The surface covered by the binder lay across several helices of a group II truncated hemoglobin from Hyphomicrobiales and the loops between them, mixing aromatic and aliphatic side chains with a stretch rich in lysine and arginine. The binder was a helical miniprotein of 74 residues. Nothing was measured for binding, and every structure and effect described here came from a model's predictions.

Target sequence: METARPKRRPSQVRARSRVDASLYDRMGGAVALRRLVRRFHELMETLPEAEAARAVLHVAPADLGPKLYEFLSGWLGGPELYTKRHGAPKLKRRHFLVPIGPAQRDGWLLCFRRAAEETIADPSVVAEMLPQIESLAHYLADHD

Starting binder sequence: MSDEELDKEYKRRVYLYHFMVNQFSGIEEEPDEDDEKLLEEFLKKAIKIARENGKDIDVFEFFKLLREFLKENQ

Here is the predicted structure of the unmutated complex.
């Protein structure tokens, strides 16, 4: 049984003490990310609050976890798994008006936030990860 | 932040937008040449705005700008 702490000792590097470490590394890398994604999937399948979000997701159940894992890996600064399998994400004009309602947004965000809070030990990592995701989800649901 | 750092961050935001929209729309089509040119054009615009303001664009405002840009180029 080995310590959970990395080999290096903390040094006084104020706001910069892990500046070069990605969110992926700080959350615990692939193991932590797989737990987050698995828990998110479980919550999406089981929470009553997620019913509306479940109904509008056009991803087959078998693809929900793998695609999310692959995307978040690269997005958080880990391996670029999504682009290796699916190519680089690209803008498509047809997507500027995505029909998503408040119930769908809230259900998805509840599942994601809860999964992140349950699987990531360091709350500062959660606080850094969530704002862009939440801002986007709110923006998409705030369409005309 | 340098232009390279802003480009990297703003690409990350666009990638998140793309992924989230695909999750809810189910559209998996390949973009065409115009879509790729629009991405480059938008990124240049966003970096210019950040430079003029002397700071990174707020995340919510970034997605608002992106959607408005896409509407204008429909």

In the starting complex, the binder's first helix ran along the target from W75 to W108, and its third helix lay against the target's Y139 and F96. Each round made one substitution in the template, meaning the best design up to that point.

The first round made Y17F in the binder's first helix, where the tyrosine had rested on the target's L136 and L140. The variant ranked level with the template and was not kept. Phenylalanine held both leucines and also reached the target's F96, which suggested that the ring did the work here and the hydroxyl was dispensable.

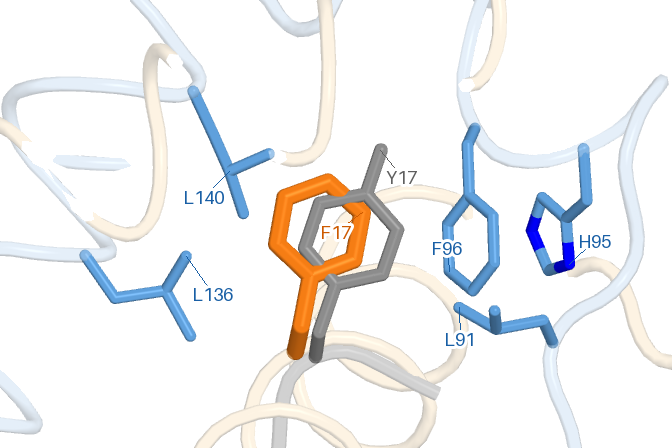
Y17F near the target's F96, L136 and L140, with the old side chain in gray, the new one in orange and target residues in blue. These views use one predicted model apiece and draw its polar contacts as dashes; some don't hold up in repeat predictions, and the text doesn't count them.

L38F followed in the second helix, replacing a leucine that had no consistent contact with the target. Predicted affinity hardly moved, and the leucine stayed. The ring met the target's L91 and R93, but binder R67 lost its hydrogen bond to the backbone of target F96, so gains and losses may have cancelled.

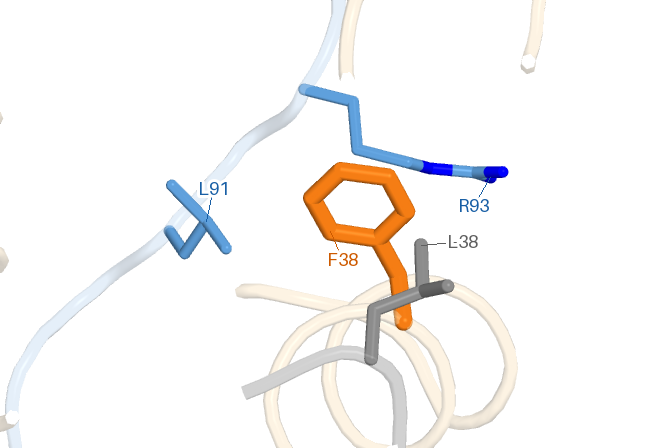
L38F beside the target's L91 and R93.

In the loop after the first helix, P31K replaced a proline that leaned on the target's K90. This design scored neither above nor below the template, which was retained. The lysine only grazed the target's H86 and K90, so the proline's contact had probably counted for little.

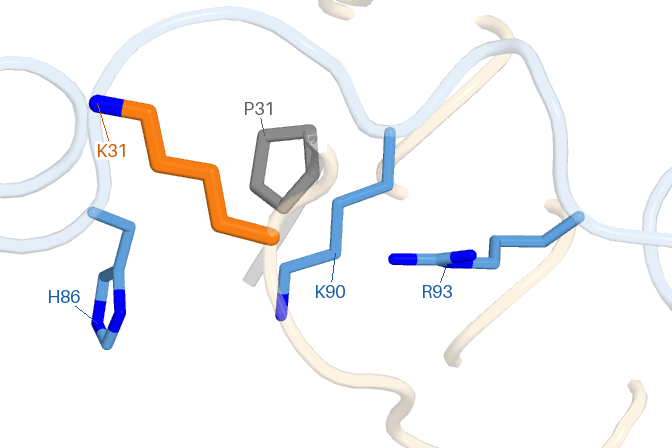
P31K near the target's H86, K90 and R93, with the old binder superposed on the new pose.

M20A shortened a first-helix methionine that had nestled against the target's W108 and L136. The variant ranked lower and was dropped. Alanine touched the target's L136 and L140 but no longer reached W108. A long, flexible nonpolar chain can fill space beside a tryptophan ring that a methyl group leaves empty, which likely explained the cost.

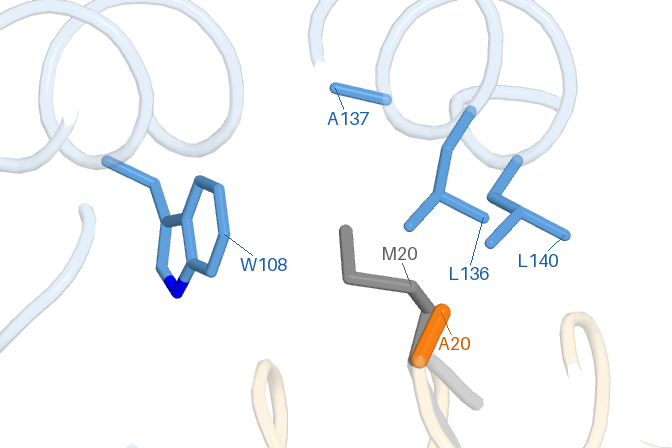
M20A among the target's W108, L136, A137 and L140.

The next round made R67H in the third helix. The arginine had lain against the target's Y139 and H143 and hydrogen-bonded to the backbone of its F96. Predicted affinity rose sharply, and R67H became part of the template. Histidine contacted all three target residues and formed a hydrogen bond to H143, while in the first helix binder H18 gained contact with target Y82, and binder Q23 with target L57. A compact ring plausibly suited these aromatic neighbors better than a long cation did, especially near a positively charged target loop.

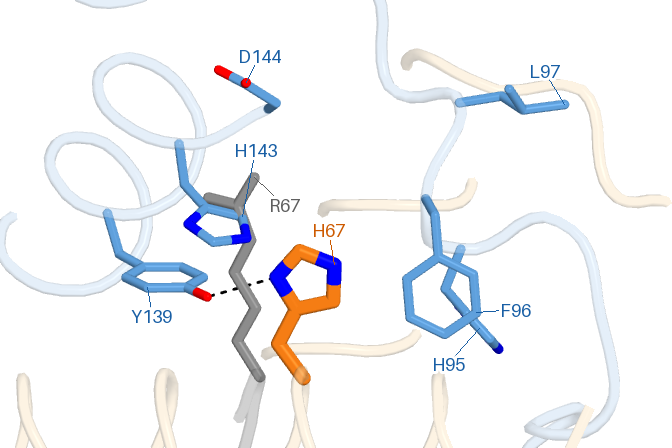
R67H with the target's F96, Y139, H143 and nearby residues.

Q23A trimmed a glutamine near the end of the first helix. It had touched the target's L57, V59 and W108, hydrogen-bonding to W108 and, backbone to backbone, to H58. The alanine design scored below the template and was set aside. Only the backbone bond survived at this position, implying that the side chain's own contacts had been worth having.

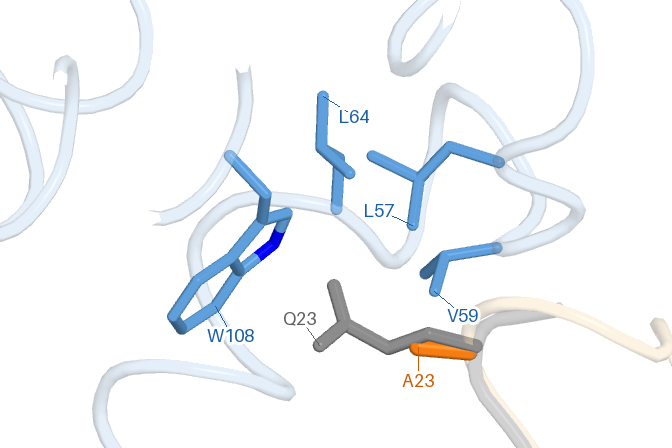
Q23A beside the target's L57, V59, L64 and W108.

One position earlier, N22D put a negative charge on an asparagine that had just brushed the target's Y82. Predicted affinity fell, so the asparagine remained. Aspartate formed salt bridges with the target's K67 and K92, yet binder E28 lost its own bridge to K67. The new pairing may have partly displaced an existing one, and a charge that gives up water does not always recover that cost.

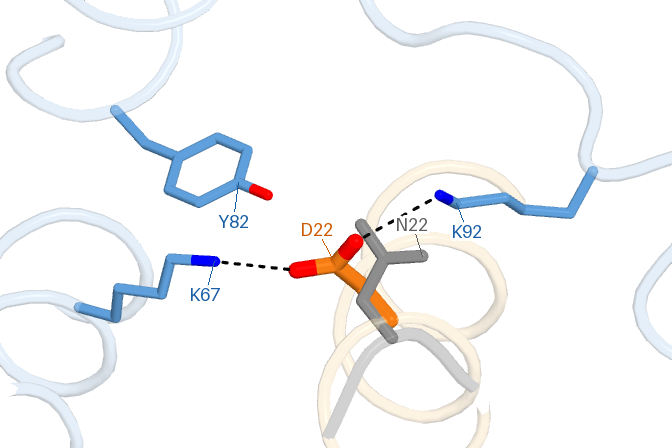
N22D with the target's K67, Y82 and K92.

F24V exchanged the ring at the end of the first helix for a small branched side chain. The phenylalanine had sat among the target's V56, L57, I100 and W108. Against the template, the variant ranked lower and went no further. Valine reached only I100, apparently too short to span this hydrophobic pocket, and it is also a weaker helix former.

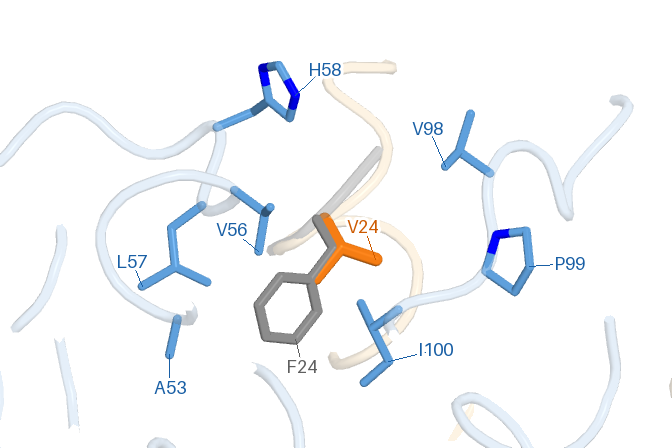
F24V near the target's V56, L57, I100 and neighboring residues.

Toward the other end of that helix, E9F replaced a glutamate that was hydrogen-bonded to the target's Q132. The result scored far below the template and was discarded. Phenylalanine found no lasting partner, and at a distance binder Q23 lost its hold on target H58 and V59. Trading a polar anchor for an unpaired hydrophobic ring was a likely cause, although the local contacts did not fully explain so large a drop.

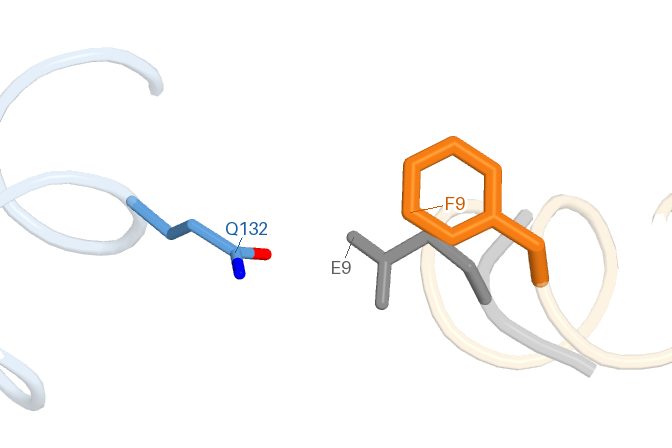
E9F and the target's Q132.

Y15L altered a first-helix tyrosine that had lain on the target's T83, A88 and P89 and hydrogen-bonded to the backbone of its G87. Predicted affinity fell steeply, and the template kept its tyrosine. Leucine contacted the target's F71, Y82, T83 and P89, but the bond to G87 was gone and the binder shifted on the surface. The tyrosine seemed to fix the helix in place, though this substitution could not separate the ring's role from the hydroxyl's.

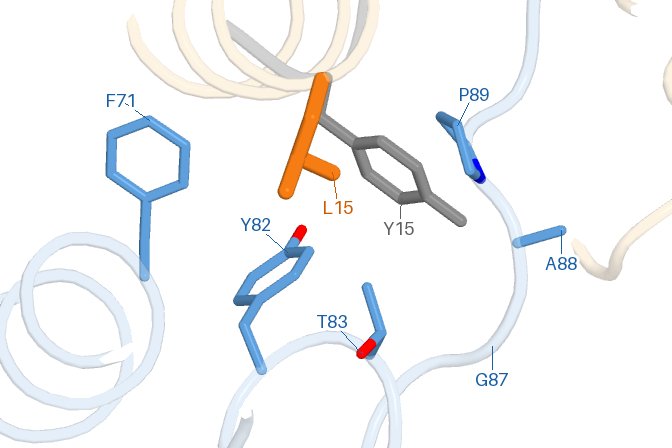
Y15L among the target's F71, Y82, T83, G87, A88 and P89.

Next door, V14S made a small polar residue of a valine that had touched the target's L91. It ranked lower than the template and was not adopted. Serine made no persistent contact, and binder H18 lost its hydrogen bond to target Y82. A hydroxyl was probably a poor replacement for nonpolar surface opposite a leucine.

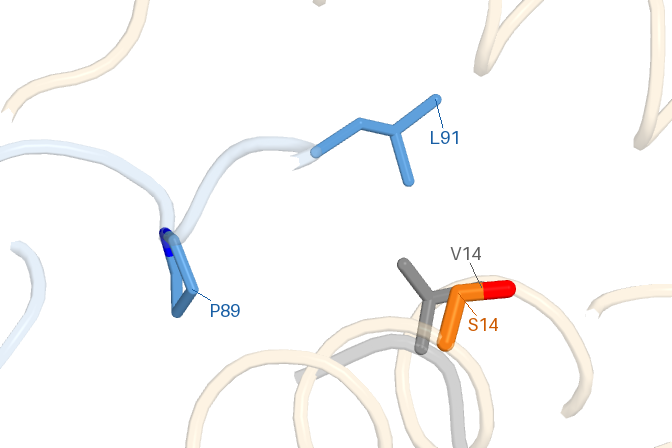
V14S beside the target's P89 and L91.

L16M changed a first-helix leucine enclosed by the target's F71, W75, Q132, I133 and L136. With methionine the design scored below the template, so leucine stayed. The new side chain kept these neighbors except Q132, and binder R12 lost a backbone hydrogen bond to target W75. Both residues are hydrophobic and similar in size, so the pocket appeared to prefer leucine's branched, less flexible shape.

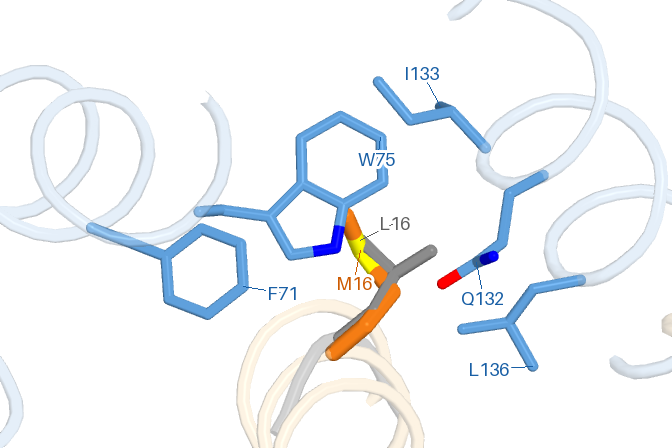
L16M within the target's F71, W75, Q132, I133 and L136.

In the third helix, F60Y added a hydroxyl to a ring that rested on the target's H138 and Y139. Predicted affinity rose, and the template now carried both R67H and F60Y. Tyrosine preserved the ring contacts and hydrogen-bonded to the target's D142. The gain most likely came from placing a donor within reach of a carboxylate without giving up the existing fit.

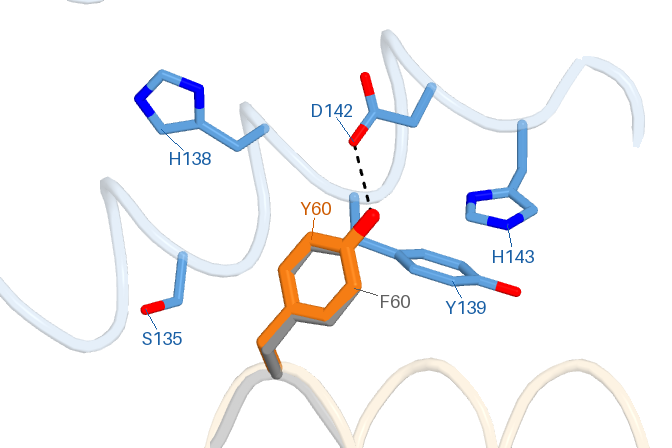
F60Y with the target's H138, Y139, D142 and surrounding residues.

Q23L returned to the first-helix glutamine, which in this template touched the target's L57 and V59 and shared a backbone hydrogen bond with its H58. The variant ranked lower and was left behind. Leucine kept the backbone bond but, like alanine, lost the side-chain contacts. Hydrophobic neighbors were evidently no guarantee that a hydrophobic residue would fit, and glutamine's reach and polar tip may both have mattered.

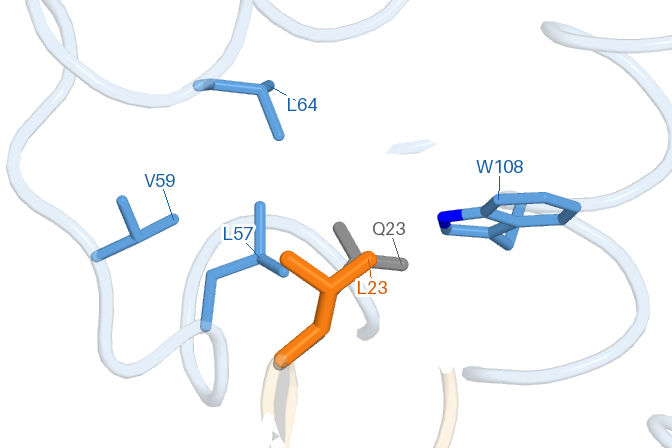
Q23L near the target's L57, V59, L64 and W108.

K64N shortened a third-helix lysine that lay along the target's Y139. Predicted affinity was essentially unchanged, and the substitution was not carried forward. Asparagine touched Y139 and hydrogen-bonded to it, but binder H67 lost the hydrogen bond it made to that tyrosine in this template. One bond seemed simply to have replaced another.

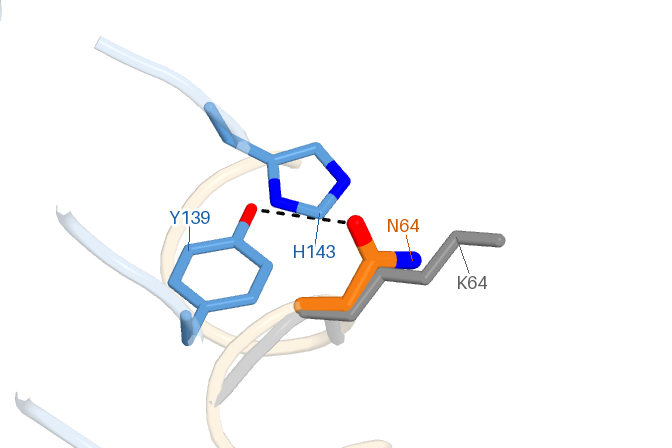
K64N beside the target's Y139 and H143.

Y15F removed only the hydroxyl from the binder tyrosine that contacted the target's Y82, T83, A88 and P89 and bonded to the backbone of its G87. This design ranked far lower, and the template stood. The ring touched the target's F71, T83 and P89, with no bond to G87 and no contact with A88. Leucine had shared those losses, so the two rounds together pointed to the hydroxyl as the key feature, in contrast to the spare one on binder Y17.

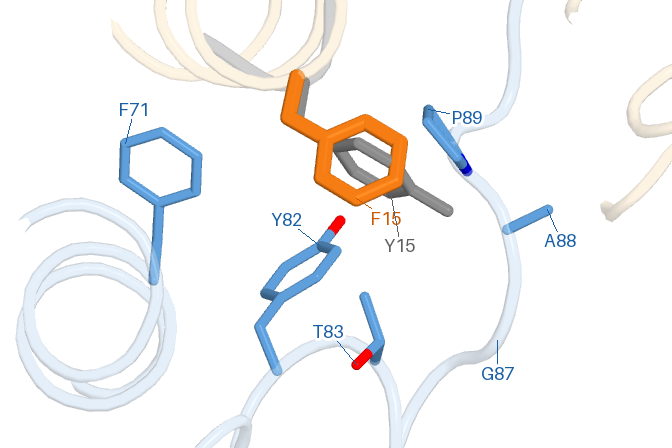
Y15F among the target's F71, Y82, T83, G87, A88 and P89.

Q23E swapped the amide for a carboxylate on the binder residue that met the target's L57, H58 and V59. Predicted affinity fell, and glutamine was retained. The pose moved, leaving glutamate in only glancing contact with the target's F40, V56, L57 and W108. Its shape was nearly that of glutamine, so the likely problem was a charge in largely nonpolar surroundings.

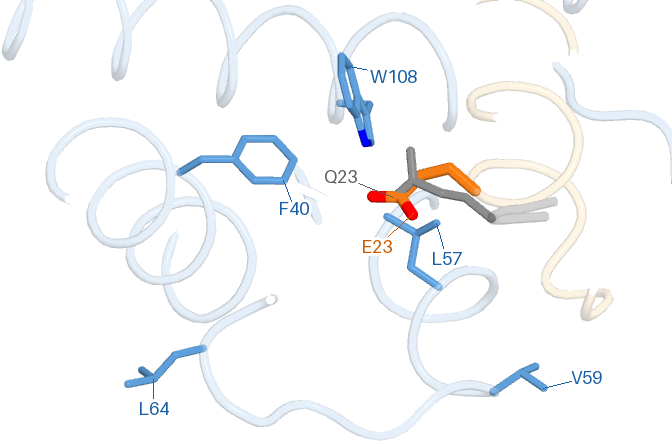
Q23E with the target's F40, L57, V59, L64 and W108.

E29L replaced a loop glutamate that lay against the target's K90 and formed a salt bridge with it. The variant scored on a par with the template and was not taken up. Leucine rested on the target's K90, R93 and R94, presumably along their aliphatic stems, and binder E28 regained a salt bridge with target K67. These gains may have offset the lost charge pair.

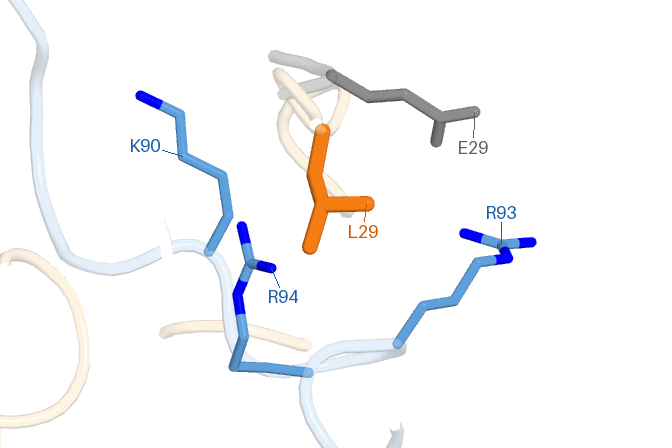
E29L beside the target's K90, R93 and R94.

The best design overall carried R67H and F60Y. It ranked far higher than the starting binder, and its interface was predicted with confidence.

Final binder sequence: MSDEELDKEYKRRVYLYHFMVNQFSGIEEEPDEDDEKLLEEFLKKAIKIARENGKDIDVYEFFKLLHEFLKENQ

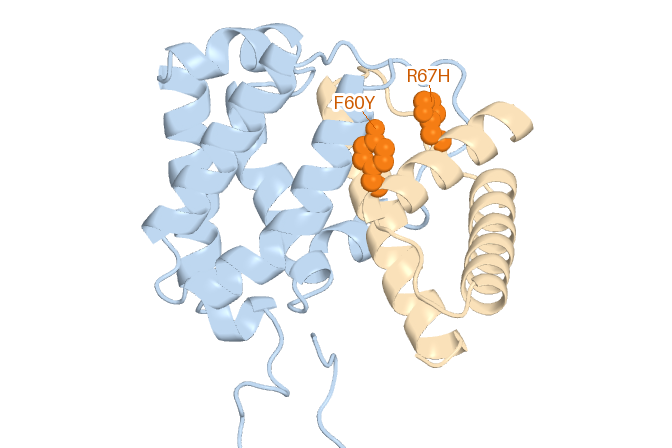
The final complex, with the target in pale blue, the binder in pale orange and the side chains that differ from the start as orange spheres.

On this target, the predictions favored a first helix with well-fitted nonpolar side chains: valine at binder position 14 against target L91, leucine at 16 in the pocket around target F71 and W75, methionine at 20 reaching target W108, and phenylalanine at 24 between target L57 and I100. They also favored particular polar residues along that helix, with glutamate at 9 for target Q132, tyrosine at 15 for the backbone of target G87, and neutral amides at 22 and 23. In the third helix, where both improvements arose, they preferred rings able to form hydrogen bonds: tyrosine at 60 for target D142, and histidine at 67 beside target Y139. Binder positions 17, 29, 31, 38 and 64 tolerated the substitution tried at each, without benefit. The predictions argued against shrinking or reshaping the nonpolar anchors, removing the hydroxyl at 15, putting an aromatic ring at 9, using a nonpolar residue at 23, or adding negative charge at 22 or 23.